# Minibinder design against an Enterobacter glycosyltransferase

The target is a glycosyltransferase family 4 protein from the Enterobacter cloacae complex.

Target sequence: VINLAFWGNMSYFPNVKAAIFLTDLFNILPKEKYKLHIIGAQPCKQVLALNKPNEVIVHGYVDDLKNLLANMDIAVFPIFDGSGLQNKVLEAFALGLPVITTNIVLDSMPKLSEYAIVANSKNDFIRSIELFESREEIANKNSLCAIEVLKKHYNWNLINCVTGMK

Starting binder: MSEAEKEEALELLRDALRNFDPDDYPSVEVEVGGETYVASIFNLDKGKPDEPAVIFHDEKEYIVDSASVRFDPETGEIEILD

Structure prediction before any mutation:
């Protein structure tokens, strides 16, 4: 089973929009091959309603986010609106998780863009997720290269940021 | 938001919902009690297309409330379920 993860505080509407997008996308994927994990504090009733046992898991607040994310295979960030630097994406790179996200997100972190998988539509995300199974070793190697870039160019105390998903 | 405030916001959404596109999330700006909110409506369960969800958020995009609704696209009627 391949575990897809998205995280962020669910009191923030763009994170709710992303959770809804991923759940709609997940309904197209082979259910036996994938699980979707929506992680974050303060889920409203509509986010809680996305929960579907053994398929879409809405975790709510997680005390040890780093430990939970260690069990994930792909970080997926369907963020389509213009926004600033997305700390959750940097956290994924710091954890060595393969990243699938949009050009809008990657435009804010140009030194990391070659280490992410670009998807700009629902169909792009589906294709990228399905291809991941066939190229797992290459995706994991790129994640390690991304960690080196984080340490060198973003001058970031990522240990503190990775645990701040409250 | 009080139940009455949510009902008022849904009344304002009613005309927007008459032209509802399932691939678009209709939203309206609402003023309740002197405060401005945005109400956005979703169909979260494709097996229940007449029971969308509504999320209310402020201008900074923080969620202040939500509701589950029954929506009849033929009549434009909308009812809060919880």
């Amino acid at each position: 089973v391949i575990n897809l993860a998205f995280w962020g505080n669910m009191s923030y509407f763009p994170n709710v929009k992303a959770a809804i997008f991923l759940t709609d996308l997940f309904n197209i994927l082979p259910k036996e091959k994938y699980k979707l994990h929506i992680i974050g504090a303060q889920p409203c009733k509509q986010v809680l309603a996305l929960n579907k046992p053994n398929e879409v898991i809405v975790h709510g607040y997680v005390d040890d986010l780093k430990n939970l994310l260690a069990n994930m295979d792909i970080a997926v960030f369907p963020i389509f609106d213009g926004s600033g630097l997305q700390n959750k994406v940097l956290e994924a790179f710091a954890l060595g998780l393969p990243v699938i996200t949009t050009n809008i997100v990657l435009d804010s972190m140009p030194k990391l863009s070659e280490y992410a998988i670009v998807a700009n539509s629902k169909n792009d995300f589906i294709r990228s997720i399905e291809l991941f199974e066939s190229r797992e070793e290459i995706a994991n190697k790129n994640s390690l290269c991304a960690i080196e870039v984080l340490k060198k160019h973003y001058n970031w105390n990522l240990i503190n940021c990775v645990t701040g998903m409250k | 938001m009080s139940e009455a405030e949510k009902e008022e916001a849904l009344e304002l959404l009613r005309d927007a919902l008459r032209n509802f596109d399932p691939d678009d999330y209709p939203s309206v700006e609402v003023e309740v009690g002197g405060e401005t909110y945005v109400a956005s409506i979703f169909n979260l369960d494709k097996g229940k297309p007449d029971e969308p969800a509504v999320i209310f958020h402020d201008e900074k995009e923080y969620i202040v409330d939500s509701a589950s609704v029954r929506f009849d696209p033929e009549t434009g009627e909308i009812e809060i379920l919880d």

All structures and binding effects here are computed, so however plausible they seem, they are predictions without measurements behind them.

## The surface around target Phe13

The first design mutates binder Tyr25 to Val, Ser40 to Phe and Glu61 to Asp. Tyr25 grazes target Ile20 and Asp24, Ser40 rests on target Phe13, and Glu61 lies against target Tyr12 and Pro14 while forming a backbone hydrogen bond with Phe13. The design scores far below its parent, the starting binder, and has no reliable pose. A phenyl ring may not fit where the small serine sits, but the three effects cannot be separated.

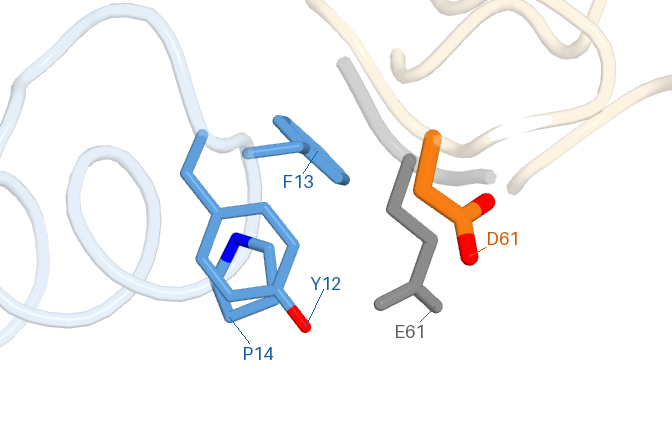
Glu61 to Asp, overlaid on the parent's pose near target Tyr12, Phe13 and Pro14, with the old side chain gray, the new one orange and target residues blue. Each close-up shows one of several predicted models, with close polar atoms joined by dashes; the text counts only contacts that most of the models share.

Three consecutive binder loop residues change next: Glu61 to Asp, Tyr62 to Val and Ile63 to Lys. Beside Glu61, Tyr62 leans on target Tyr12, while Ile63 touches target Ser11, Phe13 and Val16 and hydrogen bonds to Ser11 backbone to backbone. Computed binding goes down sharply, and the binder's placement becomes uncertain. Losing an aromatic ring and bringing a charge to a nonpolar patch could each be costly.

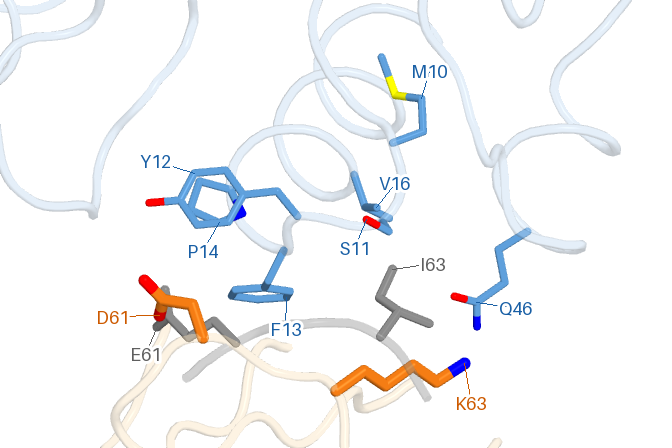
Glu61 to Asp and Ile63 to Lys, with the target's Met10 to Pro14 stretch, Val16 and Gln46.

Another design combines binder Leu44 to Glu, Ala53 to Val and Lys60 to Met. Leu44 sits against target Ile20 and Gln46, Ala53 also meets Gln46, and Lys60 only brushes target Tyr12. Together the mutations are expected to reduce affinity greatly. No dependable complex emerges; a carboxylate beside Ile20 is one suspect, and extra bulk against Gln46 is another.

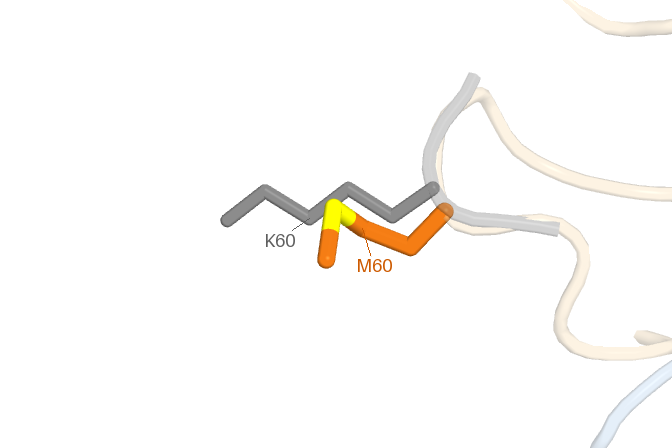
Lys60 to Met, overlaid on the parent's pose, with no target residue near enough to draw.

Binder Phe42 to Leu is tested alone. The ring projects from the second strand onto target Phe13 and Ile20. This design ranks far worse and cannot be placed with confidence. Leucine is still hydrophobic, so the site probably needs the reach and flat face of the ring as well as its nonpolar character.

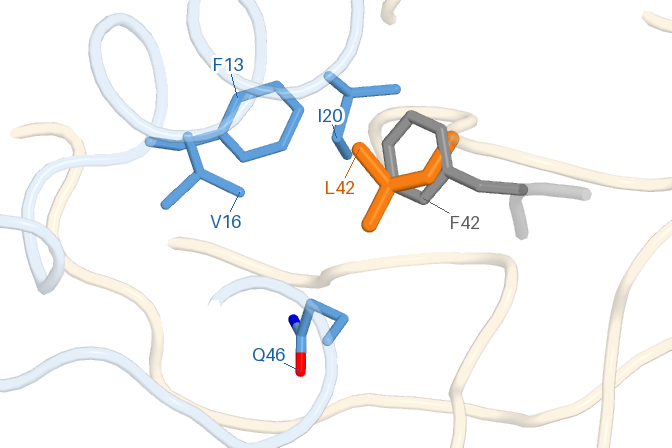
Phe42 to Leu, with target Phe13, Val16, Ile20 and Gln46.

## Target Gln46, Asp24 and their surroundings

Binder Ala67 to Ser adds a hydroxyl on the fourth strand, where the alanine's backbone hydrogen bonds to target Gln46. The design scores far below the parent, with no trustworthy pose. Serine can make the same backbone bond, so the contacts do not explain the loss.

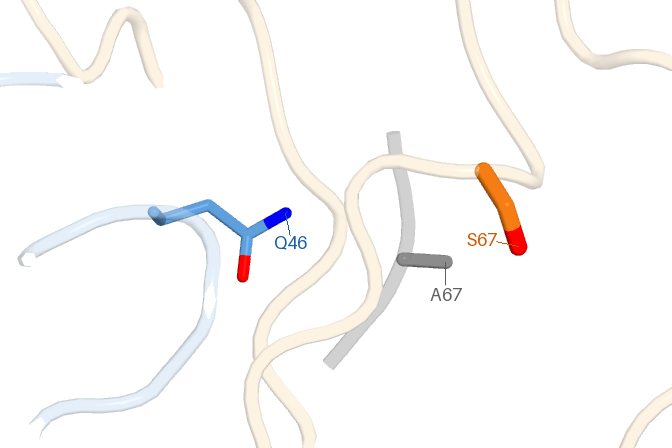
Ala67 to Ser, overlaid on the parent's pose beside target Gln46.

Binder Ala67 to Arg comes with Tyr25 to Phe and Lys46 to Met. Ala67 supplies the bond to target Gln46, while Tyr25 and Lys46 both lie just within reach of target Asp24. The combination is expected to hurt badly, and the binding mode is unresolved. Removing a hydroxyl and a positive charge near an aspartate may matter, although position 67 has already proved sensitive by itself.

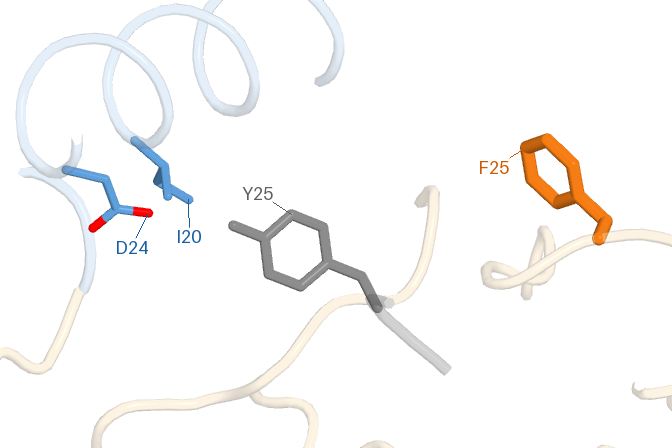
Tyr25 to Phe, overlaid on the parent's pose near target Ile20 and Asp24.

The following design mutates binder Leu44 to Glu, Lys46 to Val and Ser66 to Pro. Leu44 covers target Ile20 and Gln46, Lys46 skims target Asp24, and Ser66 hydrogen bonds to Gln46. Computed binding falls steeply, leaving no clear pose. The loop becomes more negative near an acidic target residue, and proline may distort the fourth strand; either could be responsible.

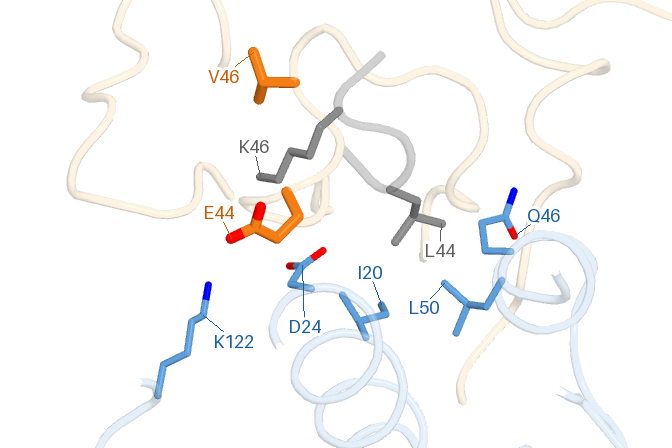
Leu44 to Glu and Lys46 to Val, overlaid on the parent's pose, with target Ile20, Asp24, Gln46, Leu50 and Lys122.

## Target Ser11, Tyr12 and the facing binder loop

Binder Lys60 to Arg keeps the charge at a position that makes only glancing contact with target Tyr12. It is expected to enhance affinity greatly, and this design becomes the parent. Arg60 itself hardly touches Tyr12 either. The gains appear elsewhere: binder Tyr25 now lies against target Phe21, and binder Lys46 forms a salt bridge with target Asp24. Arginine may steady the loop and help seat the whole binder, but its own contacts do not account for the improvement.

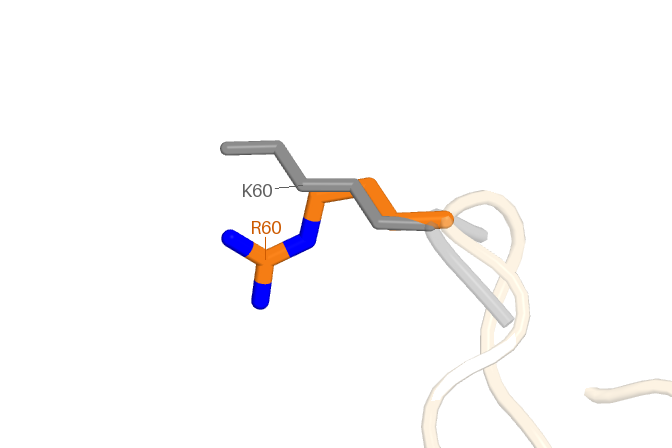
Lys60 to Arg, with no target residue close enough to be shown.

With Arg60 in place, a design mutates binder His57 to Gln, Tyr62 to Glu and Ile63 to Pro. His57 rests on target Phe13, Tyr62 on target Tyr12, and Ile63 pairs its backbone with target Ser11. The result ranks far worse than the parent and lacks a credible pose. Two rings are gone, and proline has no amide hydrogen to donate, so both packing and backbone pairing may suffer.

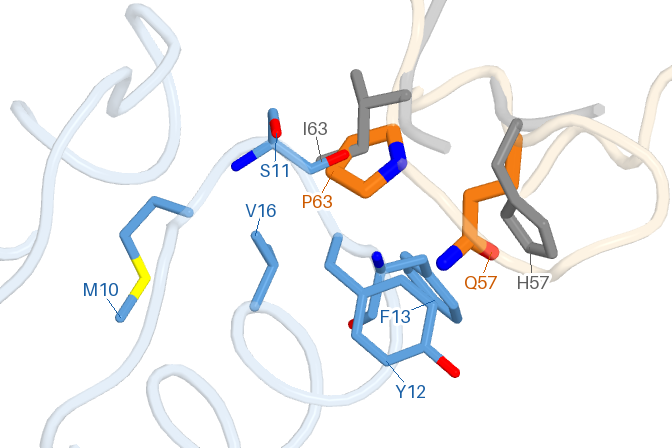
Ile63 to Pro and His57 to Gln, overlaid on the parent's pose, with target Met10, Ser11, Tyr12, Phe13 and Val16.

Binder Ile55 to Arg, Glu61 to Asp and Ser68 to Met are then tried together. In this parent Ile55 touches target Phe13, Glu61 adds a hydrogen bond with target Tyr12 to its earlier contacts, and Ser68 hydrogen bonds to target Gln46. The mutations are expected to reduce affinity severely, and no convincing complex forms. Arginine may be too long and polar for the Phe13 pocket, though the other two changes could each cost a hydrogen bond.

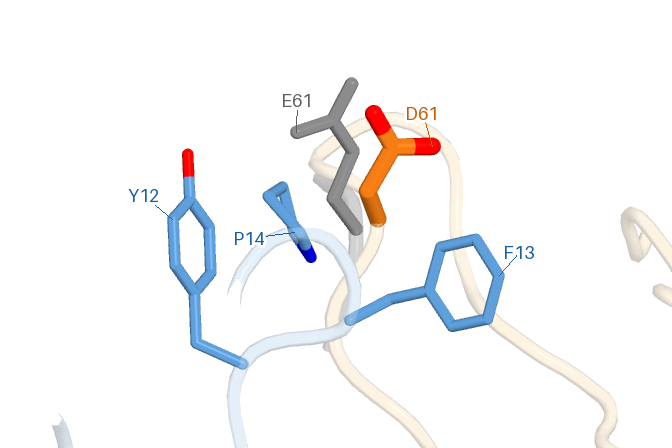
Glu61 to Asp, overlaid on the parent's pose beside target Tyr12, Phe13 and Pro14.

Binder Ile63 to Val trims one carbon from the residue that pairs with target Ser11 and lies against Phe13 and Val16. Computed binding goes down a long way. The pose shifts, Val63 keeps no consistent contact, and binder Tyr25 loses both its packing on target Phe21 and a hydrogen bond to target Asp24. In this parent, the longer side chain appears to help hold the binder in register.

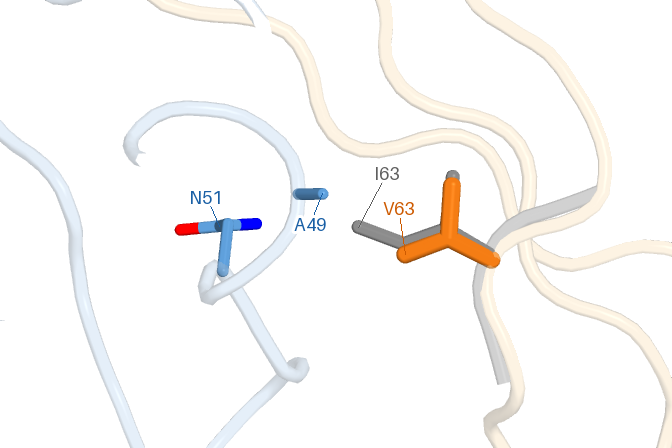
Ile63 to Val, with the old binder overlaid on the new pose, near target Ala49 and Asn51.

Binder Ile63 to Val returns alongside Val38 to Ile and Pro52 to Phe, at two strand positions with no lasting target contact. This design scores above the parent and replaces it, carrying all three mutations forward with Arg60. Val63 keeps the backbone bond and touches target Ser11 and Phe13, though no longer Val16. Binder Leu44 now reaches target Leu50, and binder Ser66 meets target Cys44. Ile38 and Phe52 stay off the interface. Since valine alone is expected to hurt, one or both probably compensate through the binder's own packing.

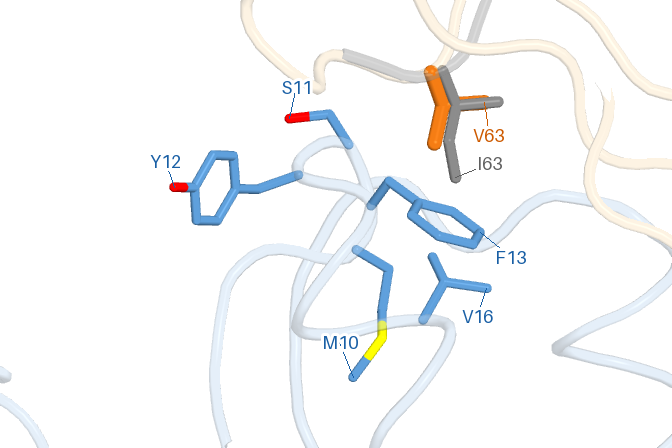
Ile63 to Val, with target Met10, Ser11, Tyr12, Phe13 and Val16.

On this parent, binder Glu61 to Ile replaces the residue that lies against target Tyr12 and Pro14 and shares a backbone bond with Phe13. The design ranks far worse, with its position on the target undetermined. Branching close to the backbone may disturb the loop, or the site may need a long polar side chain. The aspartate designs fit a need for length, but each contains other mutations.

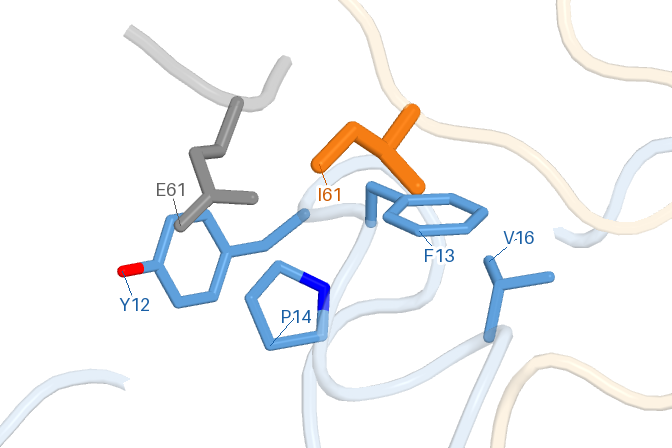
Glu61 to Ile, overlaid on the parent's pose, with target Tyr12, Phe13, Pro14 and Val16.

## The flanks at target Cys44 and Phe21

Binder Ser66 to Leu changes a small residue that touches target Cys44 and hydrogen bonds to target Gln46. It is expected to hurt considerably. Leu66 contacts both but makes no hydrogen bond, and the pose moves: binder Leu44 leaves target Leu50, binder Ile55 leaves Gln46, and binder Val63 stops packing against target Ser11. The extra bulk likely pushes the binder out of position.

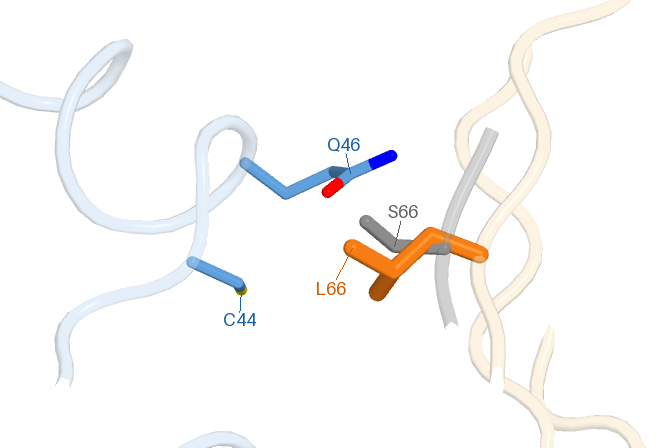
Ser66 to Leu, beside target Cys44 and Gln46.

Binder Tyr25 to Val is now tested alone. In this parent the ring lies against target Lys17 and Phe21, and the residue hydrogen bonds to target Asp24. The design scores far below the parent. It adopts a different pose, in which Val25 has no stable target contact. Valine is probably too short to cover this helix face, and it has no hydroxyl to offer Asp24.

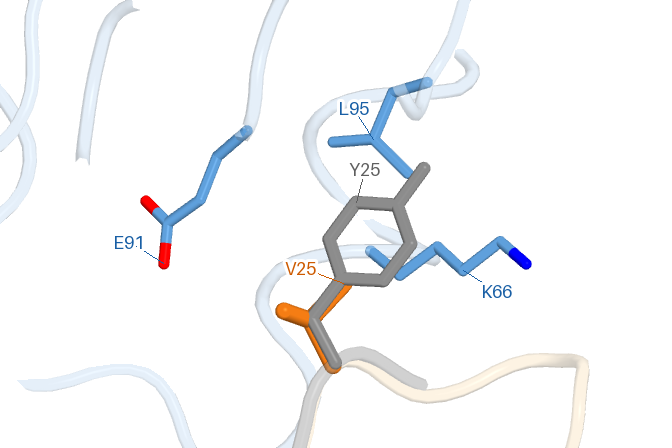
Tyr25 to Val, with the old binder overlaid on the new pose, near target Lys66, Glu91 and Leu95.

Binder Tyr25 to Phe is combined with Leu44 to Met and Val63 to Pro. Tyr25 spans target Lys17, Phe21 and Asp24, Leu44 touches target Ile20, Gln46 and Leu50, and Val63 pairs with target Ser11. Computed binding drops heavily, and no pose is well supported. Both the missing hydroxyl and the proline threaten hydrogen bonds, so this does not show whether phenylalanine alone would serve.

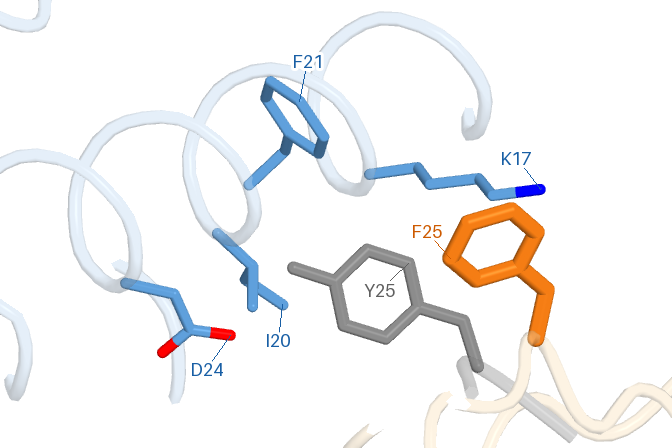
Tyr25 to Phe, overlaid on the parent's pose, with target Lys17, Ile20, Phe21 and Asp24.

## The interface as a whole

The best design carries Val38 to Ile, Pro52 to Phe, Lys60 to Arg and Ile63 to Val. It ranks far better than the starting binder, and its interface is predicted with confidence.

Final binder: MSEAEKEEALELLRDALRNFDPDDYPSVEVEVGGETYIASIFNLDKGKPDEFAVIFHDEREYVVDSASVRFDPETGEIEILD

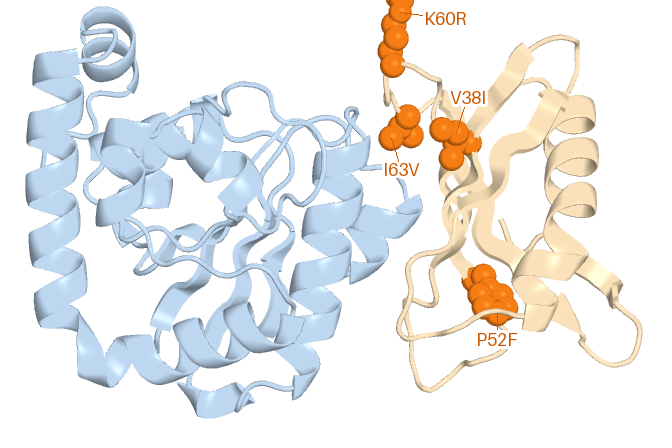
The final complex, with the target pale blue, the binder pale orange and side chains that differ from the start as orange spheres.

The predictions favor a close fit around target Phe13, made by binder Ser40, Phe42, Ile55, His57 and Val63, with a ring at 42 and Leu44 continuing the nonpolar surface over target Ile20 and Leu50. They also favor keeping the backbone bonds from binder 61 and 63 to target Phe13 and Ser11, with glutamate at 61, tyrosine at 62 and arginine at 60. Valine at 63 is favored only in the company of Ile38 and Phe52.

Target Gln46 is best served in these models by small neighbors: binder Ala53, and Ser66, Ala67 and Ser68, which hydrogen bond to it, as does binder Asp82. On the other flank, binder Tyr25 covers target Lys17 and Phe21 and joins binder Lys46 in engaging target Asp24.

Single mutations argue against leucine at binder 42 or 66, valine at 25, isoleucine at 61 and serine at 67. Proline at 63 or 66 and charges at 44, 55 or 63 also look unfavorable, though they appear only in combinations. Much of the predicted gain comes with mutations that make little or no target contact, so positions that support the interface deserve as much attention as those within it.